Notebook on a nanobody against a VapC-family PIN domain ribonuclease

The target is a VapC toxin family PIN domain ribonuclease from a Spirochaetota bacterium; enzymes of this family cut RNA.

Target: MNLKYLLDTNILFEPLKATPSSSVMGQIRKKEGECGICSPVWHEILFGMQRLPSSNRKDIVRDYIERVIEPSMQILPYDNHTANIHACLRAESESIGRPLPFVGSQIAAIALVNDLILVTRNTKDFSIFKDLEVENWFLE

Starting nanobody: EVQLVESGGGLVQAGGSLRLSCAASGSILFARAVGWYRQAPGKQRVVVASINIPGTTKYSNSVKGRFTISRDNAKNTVYLQMNSLKPEDTAVYYCWLRRTRSSYYWGQGTQVTVSS

Co-folded model of the target and the binder:
């Protein structure tokens, strides 16, 4: 499978919003089969679901994760190649006084190692890395 | 913003070896891929070899087993070791660097001539 896009949590959950962005929904549909997520994002969505109190909302989120996300998305690991690049990325960002949050830097490293475009609403935080391709699908 | 300078070309007899070098003016550490193209007189430029961030290499069928690409990220240099050279390997060899999925940089090339 030739992935092109690495989705962050906000993009991934847009379909569950009351009024989803037509731009995001259009891109998800258009790019079906070319999108993946990484294990740090997988951890985030599972934790977010597990911490919800018993409710209809929790059931909806669980069903979405189990029946939509997990079957349709390749989950890319944080492995030793990622760790090597991640260390360099963090050192560079710290040397210019703009350290990334740890999870965000894991996602960036996975995108670089796998030659993927990071899809996020928070493009400002990643702008310091000119080699990292970032798109914001909320913009039309 | 990245300049690439090739060296190591020249004239060599068939069966001989050459090692090409490509010095980059900036860091190649995060370059998604680096590689080599070649262009023979009157022909289209064709891919020879590439290497990505994890170190995965790709070769054209015509050079597989004879050529070896490597990258030295600390020296910002890409190498192409060319063994068992044939007259059909005669071409200008160009180093390239792909910074993103759509952003490429090219050197000016180095001539390789293989005589029979």

Residues are numbered sequentially along each chain as shown, not by an antibody scheme. All structures and binding effects here are computed, not measured; they are plausible, but they are predictions only.

The site on the target combines a greasy patch with a good deal of negative charge. Ile85, Cys88, Leu89, Leu112 and Val113 supply the patch; Asp79, Glu92, Asp115, Asp131 and Glu133 supply the charge, with Lys4 a positive exception. In the starting model, the binder's CDR1 places Leu29 against Cys88 and Phe30 among Ile85, Cys88, Leu89, Glu92 and Asp131, while Arg32 forms a salt bridge with Asp115. In CDR2, Ile53 and Pro54 rest on Val113, with Ile85 and His81 respectively beside it. CDR3 brings Arg98 and Arg101 to Asp115, Arg99 to Asp131, and Thr100 to Glu133. Arg101 also lies close to Lys4, a like charge.

The first candidate carries L29R. The binder's Leu29 is a small greasy contact on target Cys88. The mutation is predicted to destabilize the complex, and the starting design remains the working design. Arg29 forms a salt bridge with Glu92 but no longer rests on Cys88, and the whole binder sits differently. The new charge pair is sensible chemistry, so the loss may come from the shifted pose, though the contacts do not settle it.

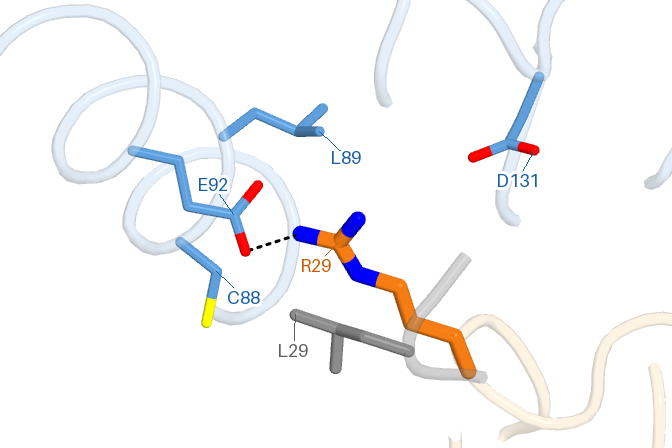
Close-up of L29R with target residues Cys88, Leu89, Glu92 and Asp131; the old side chain is gray, the new one orange and the target blue. Only one of the repeated predictions is pictured each time, with dashes for its possible hydrogen bonds; the text counts only contacts that most of the models share.

The next candidate is R98T, in CDR3. Arg98 has one listed role, a salt bridge with target Asp115. The mutation is predicted to destabilize the complex severely, and the working design is unchanged. The model no longer settles on a trustworthy binding pose, so no new contacts can be read. A likely reason is that threonine has no charge with which to answer Asp115.

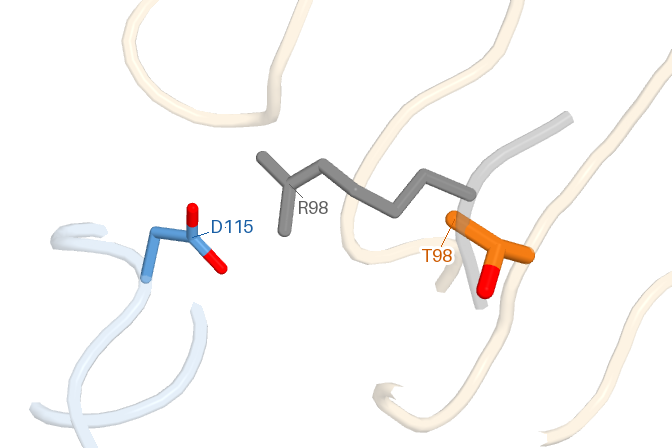
Close-up of R98T with target residue Asp115.

F30Y comes next, in CDR1. Phe30 lies over Ile85, Cys88 and Leu89, with Glu92 and Asp131 at its side. The mutation is predicted to stabilize the complex, and Tyr30 enters the working design. The tyrosine keeps every one of those contacts, adds Leu112, and hydrogen-bonds to Glu92. The gain probably reflects a ring that still suits the greasy patch and now carries a hydroxyl for the acid beside it.

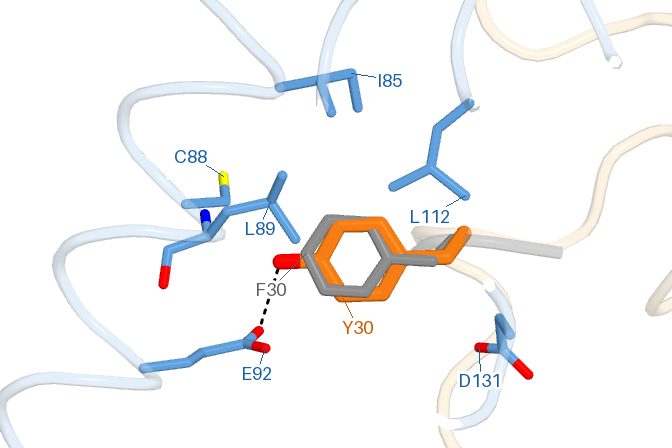
Close-up of F30Y with target residues Ile85, Cys88, Leu89, Glu92, Leu112 and Asp131.

The following candidate, R99F + R101I, changes two CDR3 arginines. Arg99 forms a salt bridge with Asp131. Arg101 lies against Lys4, Ile117 and Glu133, its side chain hydrogen-bonding to the backbone of Asp115 and its own backbone to Glu133. Together the mutations are predicted to destabilize the complex by a wide margin, and neither is kept. No reliable pose emerges. Two positive charges facing an acidic region are lost at once, which may explain the damage, but the pair cannot be split into separate effects.

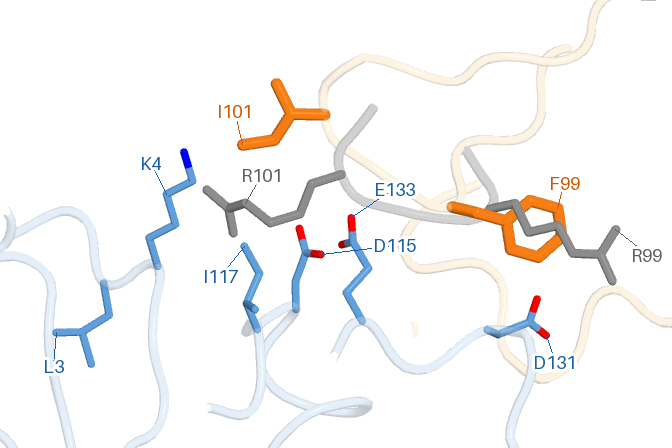
Close-up of R101I and R99F, laid onto the earlier design's pose, with target residues Leu3, Lys4, Asp115, Ile117, Asp131 and Glu133.

R32Y + I53W + R101Q touches all three loops. Arg32 pairs with Asp115 and hydrogen-bonds through its side chain to the backbone of Asp131; Ile53 fills a spot by Ile85 and Val113; Arg101 has the contacts just described. This candidate is predicted to destabilize the complex greatly, so the working design stands. The binder moves to a different pose, where Tyr32 meets His81, Trp53 covers His81, Ile85 and Cys88, and Gln101 makes only glancing contact near Asp79, Asn80 and His81. Losing two arginines may have loosened the original placement, though the blame cannot be divided among the three.

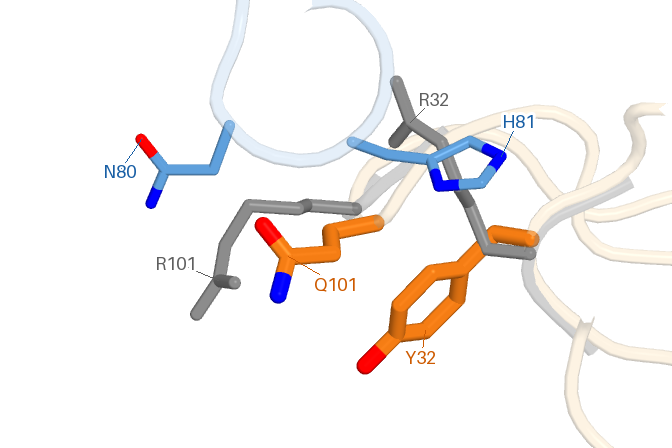
Close-up of R101Q and R32Y, with the old binder laid onto the new pose, and target residues Asn80 and His81.

Y30Q returns to CDR1, where Tyr30 now spans Ile85, Cys88, Leu89, Leu112 and Asp131 and hydrogen-bonds to Glu92. It is predicted to destabilize the complex strongly, and Tyr30 stays. The modelled interface loses its definition. Glutamine is polar but has no aromatic ring, so it is probably a poor match for the greasy patch.

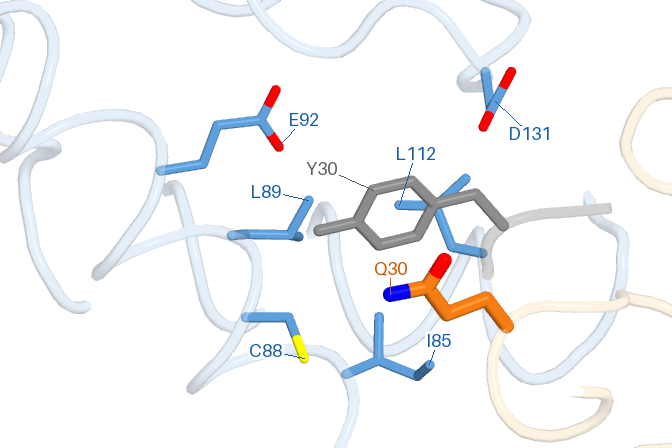
Close-up of Y30Q with target residues Ile85, Cys88, Leu89, Glu92, Leu112 and Asp131.

L29F + Y30A exchanges two neighbors, shifting the aromatic ring from position 30 to position 29. Leu29 touches Cys88, and Tyr30 has the broad set of contacts above. The combination is predicted to destabilize the complex heavily and is set aside. Again there is no dependable pose. Alanine is too small to replace the tyrosine's contacts, a plausible cause, although the part played by Phe29 remains unknown.

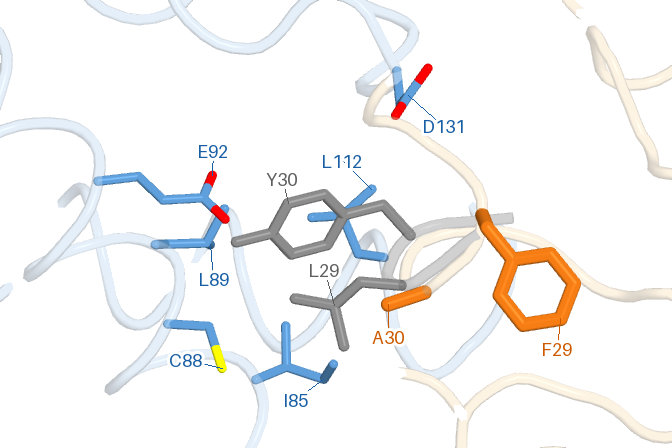
Close-up of Y30A and L29F, laid onto the earlier design's pose, with target residues Ile85, Cys88, Leu89, Glu92, Leu112 and Asp131.

R98F tests a large aromatic side chain where Arg98 pairs with Asp115. It is predicted to destabilize the complex to a large degree, and the arginine remains. The model cannot place this binder with confidence. Like threonine, phenylalanine is uncharged, so size alone does not appear to make up for the missing salt bridge.

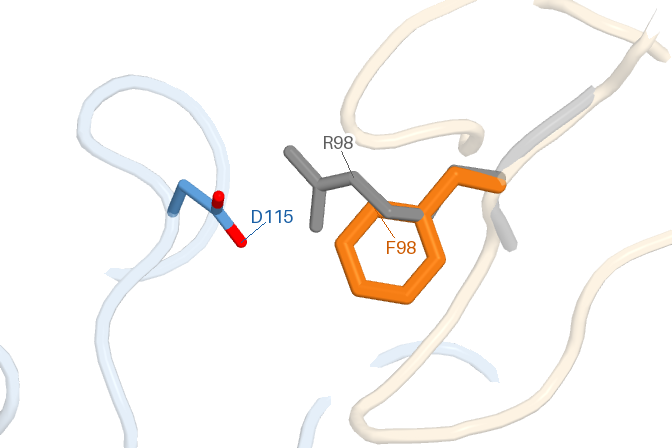
Close-up of R98F, laid onto the earlier design's pose, with target residue Asp115.

L29F + R32H + R101K is a milder exchange on paper, since lysine keeps a positive charge and histidine can carry one. Leu29 touches Cys88, Arg32 bridges to Asp115, and Arg101 reaches the Asp115 backbone. The trio is predicted to destabilize the complex very substantially, and none of it is adopted. With no credible pose, individual effects stay hidden. One possible factor is that histidine is often neutral and so answers an acid less dependably than arginine.

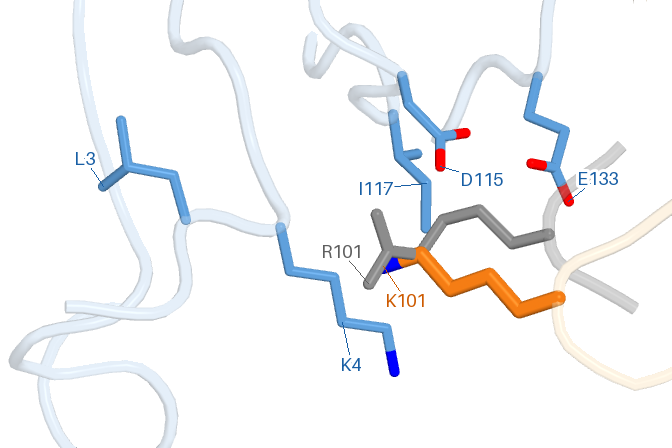
Close-up of R101K, laid onto the earlier design's pose, with target residues Leu3, Lys4, Asp115, Ile117 and Glu133.

Y30F + S102T removes the hydroxyl at position 30 and adds a methyl group at 102, where Ser102 only grazes Glu133. The candidate is predicted to destabilize the complex, and the working design keeps both original residues. Phe30 still covers Ile85, Cys88, Leu89 and Asp131, but its contacts with Glu92 and Leu112 are gone; Thr102 touches Glu133 as lightly as before. The lost hydrogen bond is the likelier reason, in keeping with the effect of F30Y.

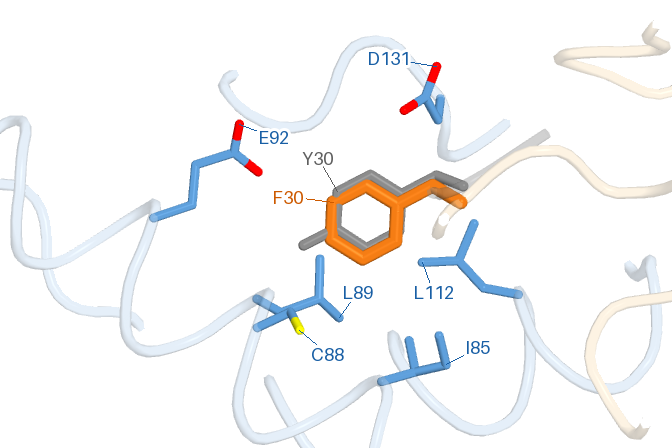
Close-up of Y30F with target residues Ile85, Cys88, Leu89, Glu92, Leu112 and Asp131.

L29R + P54R brings back the arginine at 29, this time with a second one in CDR2. Leu29 touches Cys88; Pro54 rests on His81 and Val113. The pair is predicted to stabilize the complex, and both mutations join the working design. Arg29 now lies on Cys88. Arg54 keeps its predecessor's contacts and adds a salt bridge with Asp79 and hydrogen bonds to Asn114 and the backbone of Val113. Elsewhere, Arg32 gains contact with Leu112, and Ser102 a hydrogen bond to Glu133. The charge pairing at Asp79 may well help, but P54R is never tested alone.

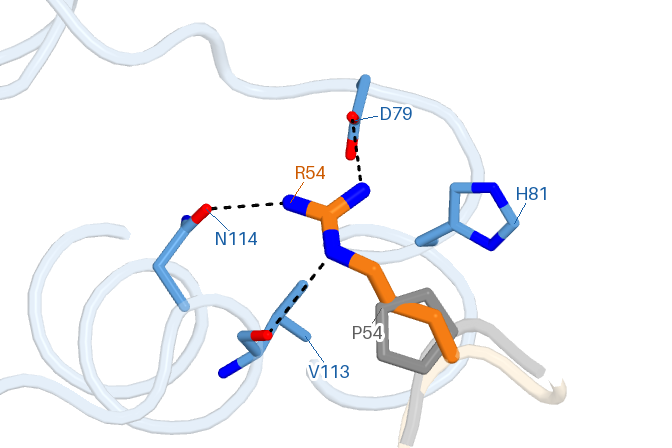
Close-up of P54R with target residues Asp79, His81, Val113 and Asn114.

A33E + G55E + S103E adds three negative charges, one per loop, at positions where Ala33, Gly55 and Ser103 have no steady contact with the target. The set is predicted to stabilize the complex, and all three glutamates are carried forward. None of them gains a steady contact either. Arg99 picks up a hydrogen bond to the backbone of Lys130, while the recent gains of Arg32 at Leu112 and Ser102 at Glu133 disappear. These contacts do not explain the improvement.

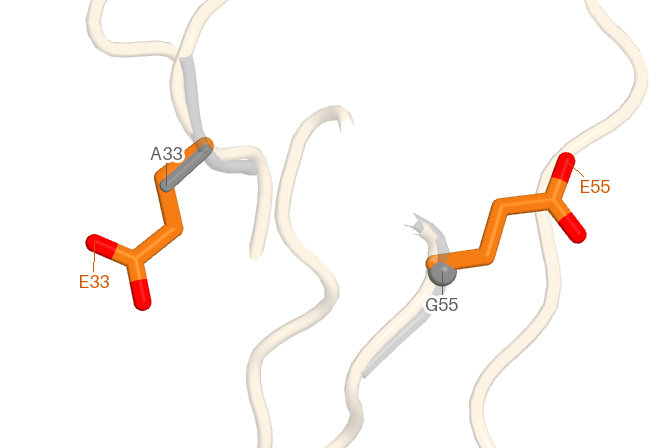
Close-up of A33E and G55E, with no target residue close enough to be drawn.

Y30G + R32K + R101N is built on that design, in which Tyr30 hydrogen-bonds to both Glu92 and the backbone of Leu89. Arg32 still pairs with Asp115, and Arg101 still spans Lys4, Ile117 and Glu133. The mutations are predicted to destabilize the complex drastically, and the working design does not change. No pose can be trusted. Glycine has no side chain to cover the greasy patch, which probably contributes, but the three changes cannot be separated.

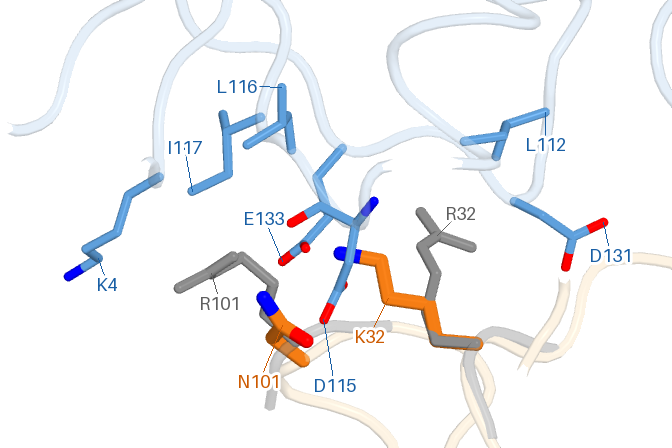
Close-up of R101N and R32K, laid onto the earlier design's pose, with target residues Lys4, Leu112, Asp115, Leu116, Ile117, Asp131 and Glu133.

Y30W puts a larger aromatic in place of Tyr30. It is predicted to destabilize the complex, and tyrosine is retained. Trp30 covers the same five residues, Ile85, Cys88, Leu89, Glu92 and Asp131, but both hydrogen bonds vanish, and Arg54 loses its contact with His81. The ring is evidently accommodated, so the missing hydroxyl is a reasonable suspect.

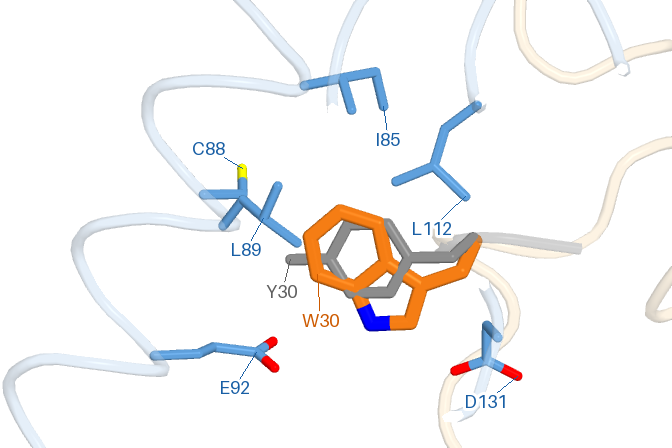
Close-up of Y30W with target residues Ile85, Cys88, Leu89, Glu92, Leu112 and Asp131.

R29W + R54K + R101Y alters one arginine in each loop. Arg29 now touches Cys88 and forms a salt bridge with Glu92; Arg54 pairs with Asp79 and hydrogen-bonds to Asn114; Arg101 has its usual contacts. This candidate is predicted to destabilize the complex profoundly, and all three arginines stay. The model offers no firm pose. Two of the three positive charges are removed from an acidic site, a likely handicap, though no single change can be blamed.

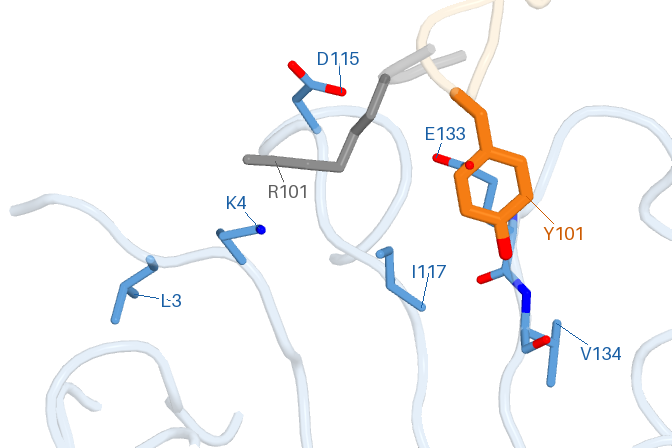
Close-up of R101Y, laid onto the earlier design's pose, with target residues Leu3, Lys4, Asp115, Ile117, Glu133 and Val134.

The best design overall is therefore the working design with L29R, F30Y, A33E, P54R, G55E and S103E, predicted to bind far more strongly than the start.

Final design: EVQLVESGGGLVQAGGSLRLSCAASGSIRYAREVGWYRQAPGKQRVVVASINIRETTKYSNSVKGRFTISRDNAKNTVYLQMNSLKPEDTAVYYCWLRRTRSEYYWGQGTQVTVSS

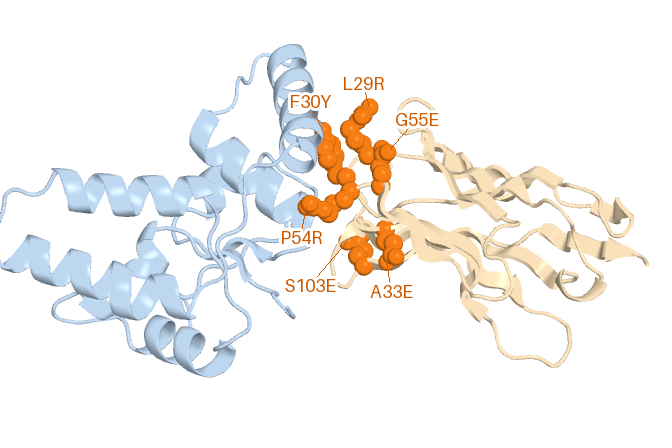
The whole final complex, with the target pale blue, the binder pale orange, and the side chains that differ from the start shown as orange spheres.

Taken together, the predictions favor a binder that sets one aromatic residue on the greasy patch and surrounds it with arginines facing the acids. Position 30 wants tyrosine: phenylalanine and tryptophan keep much of the packing but lose hydrogen bonding, while glutamine gives up the ring and fares far worse. Position 98 wants arginine for Asp115, since both uncharged replacements, each tested alone, are severely unfavorable. Arginine also looks best at 32 and 101; every replacement there fails, lysine included, but always in company with other mutations. Arg99, facing Asp131, deserves the same caution, and Ile53 is best left as a modest greasy contact, its one replacement having failed within a trio. Arginines at 29 and 54 are favored as a pair, facing Glu92 and Asp79; at 29 the arginine alone is unfavorable in the starting design. The glutamates at 33, 55 and 103 help as a set for reasons the contacts do not show, so they are weak grounds for a general rule. What to avoid is clearer: stripping positive charge from the side facing Asp115, or giving up the aromatic ring at position 30.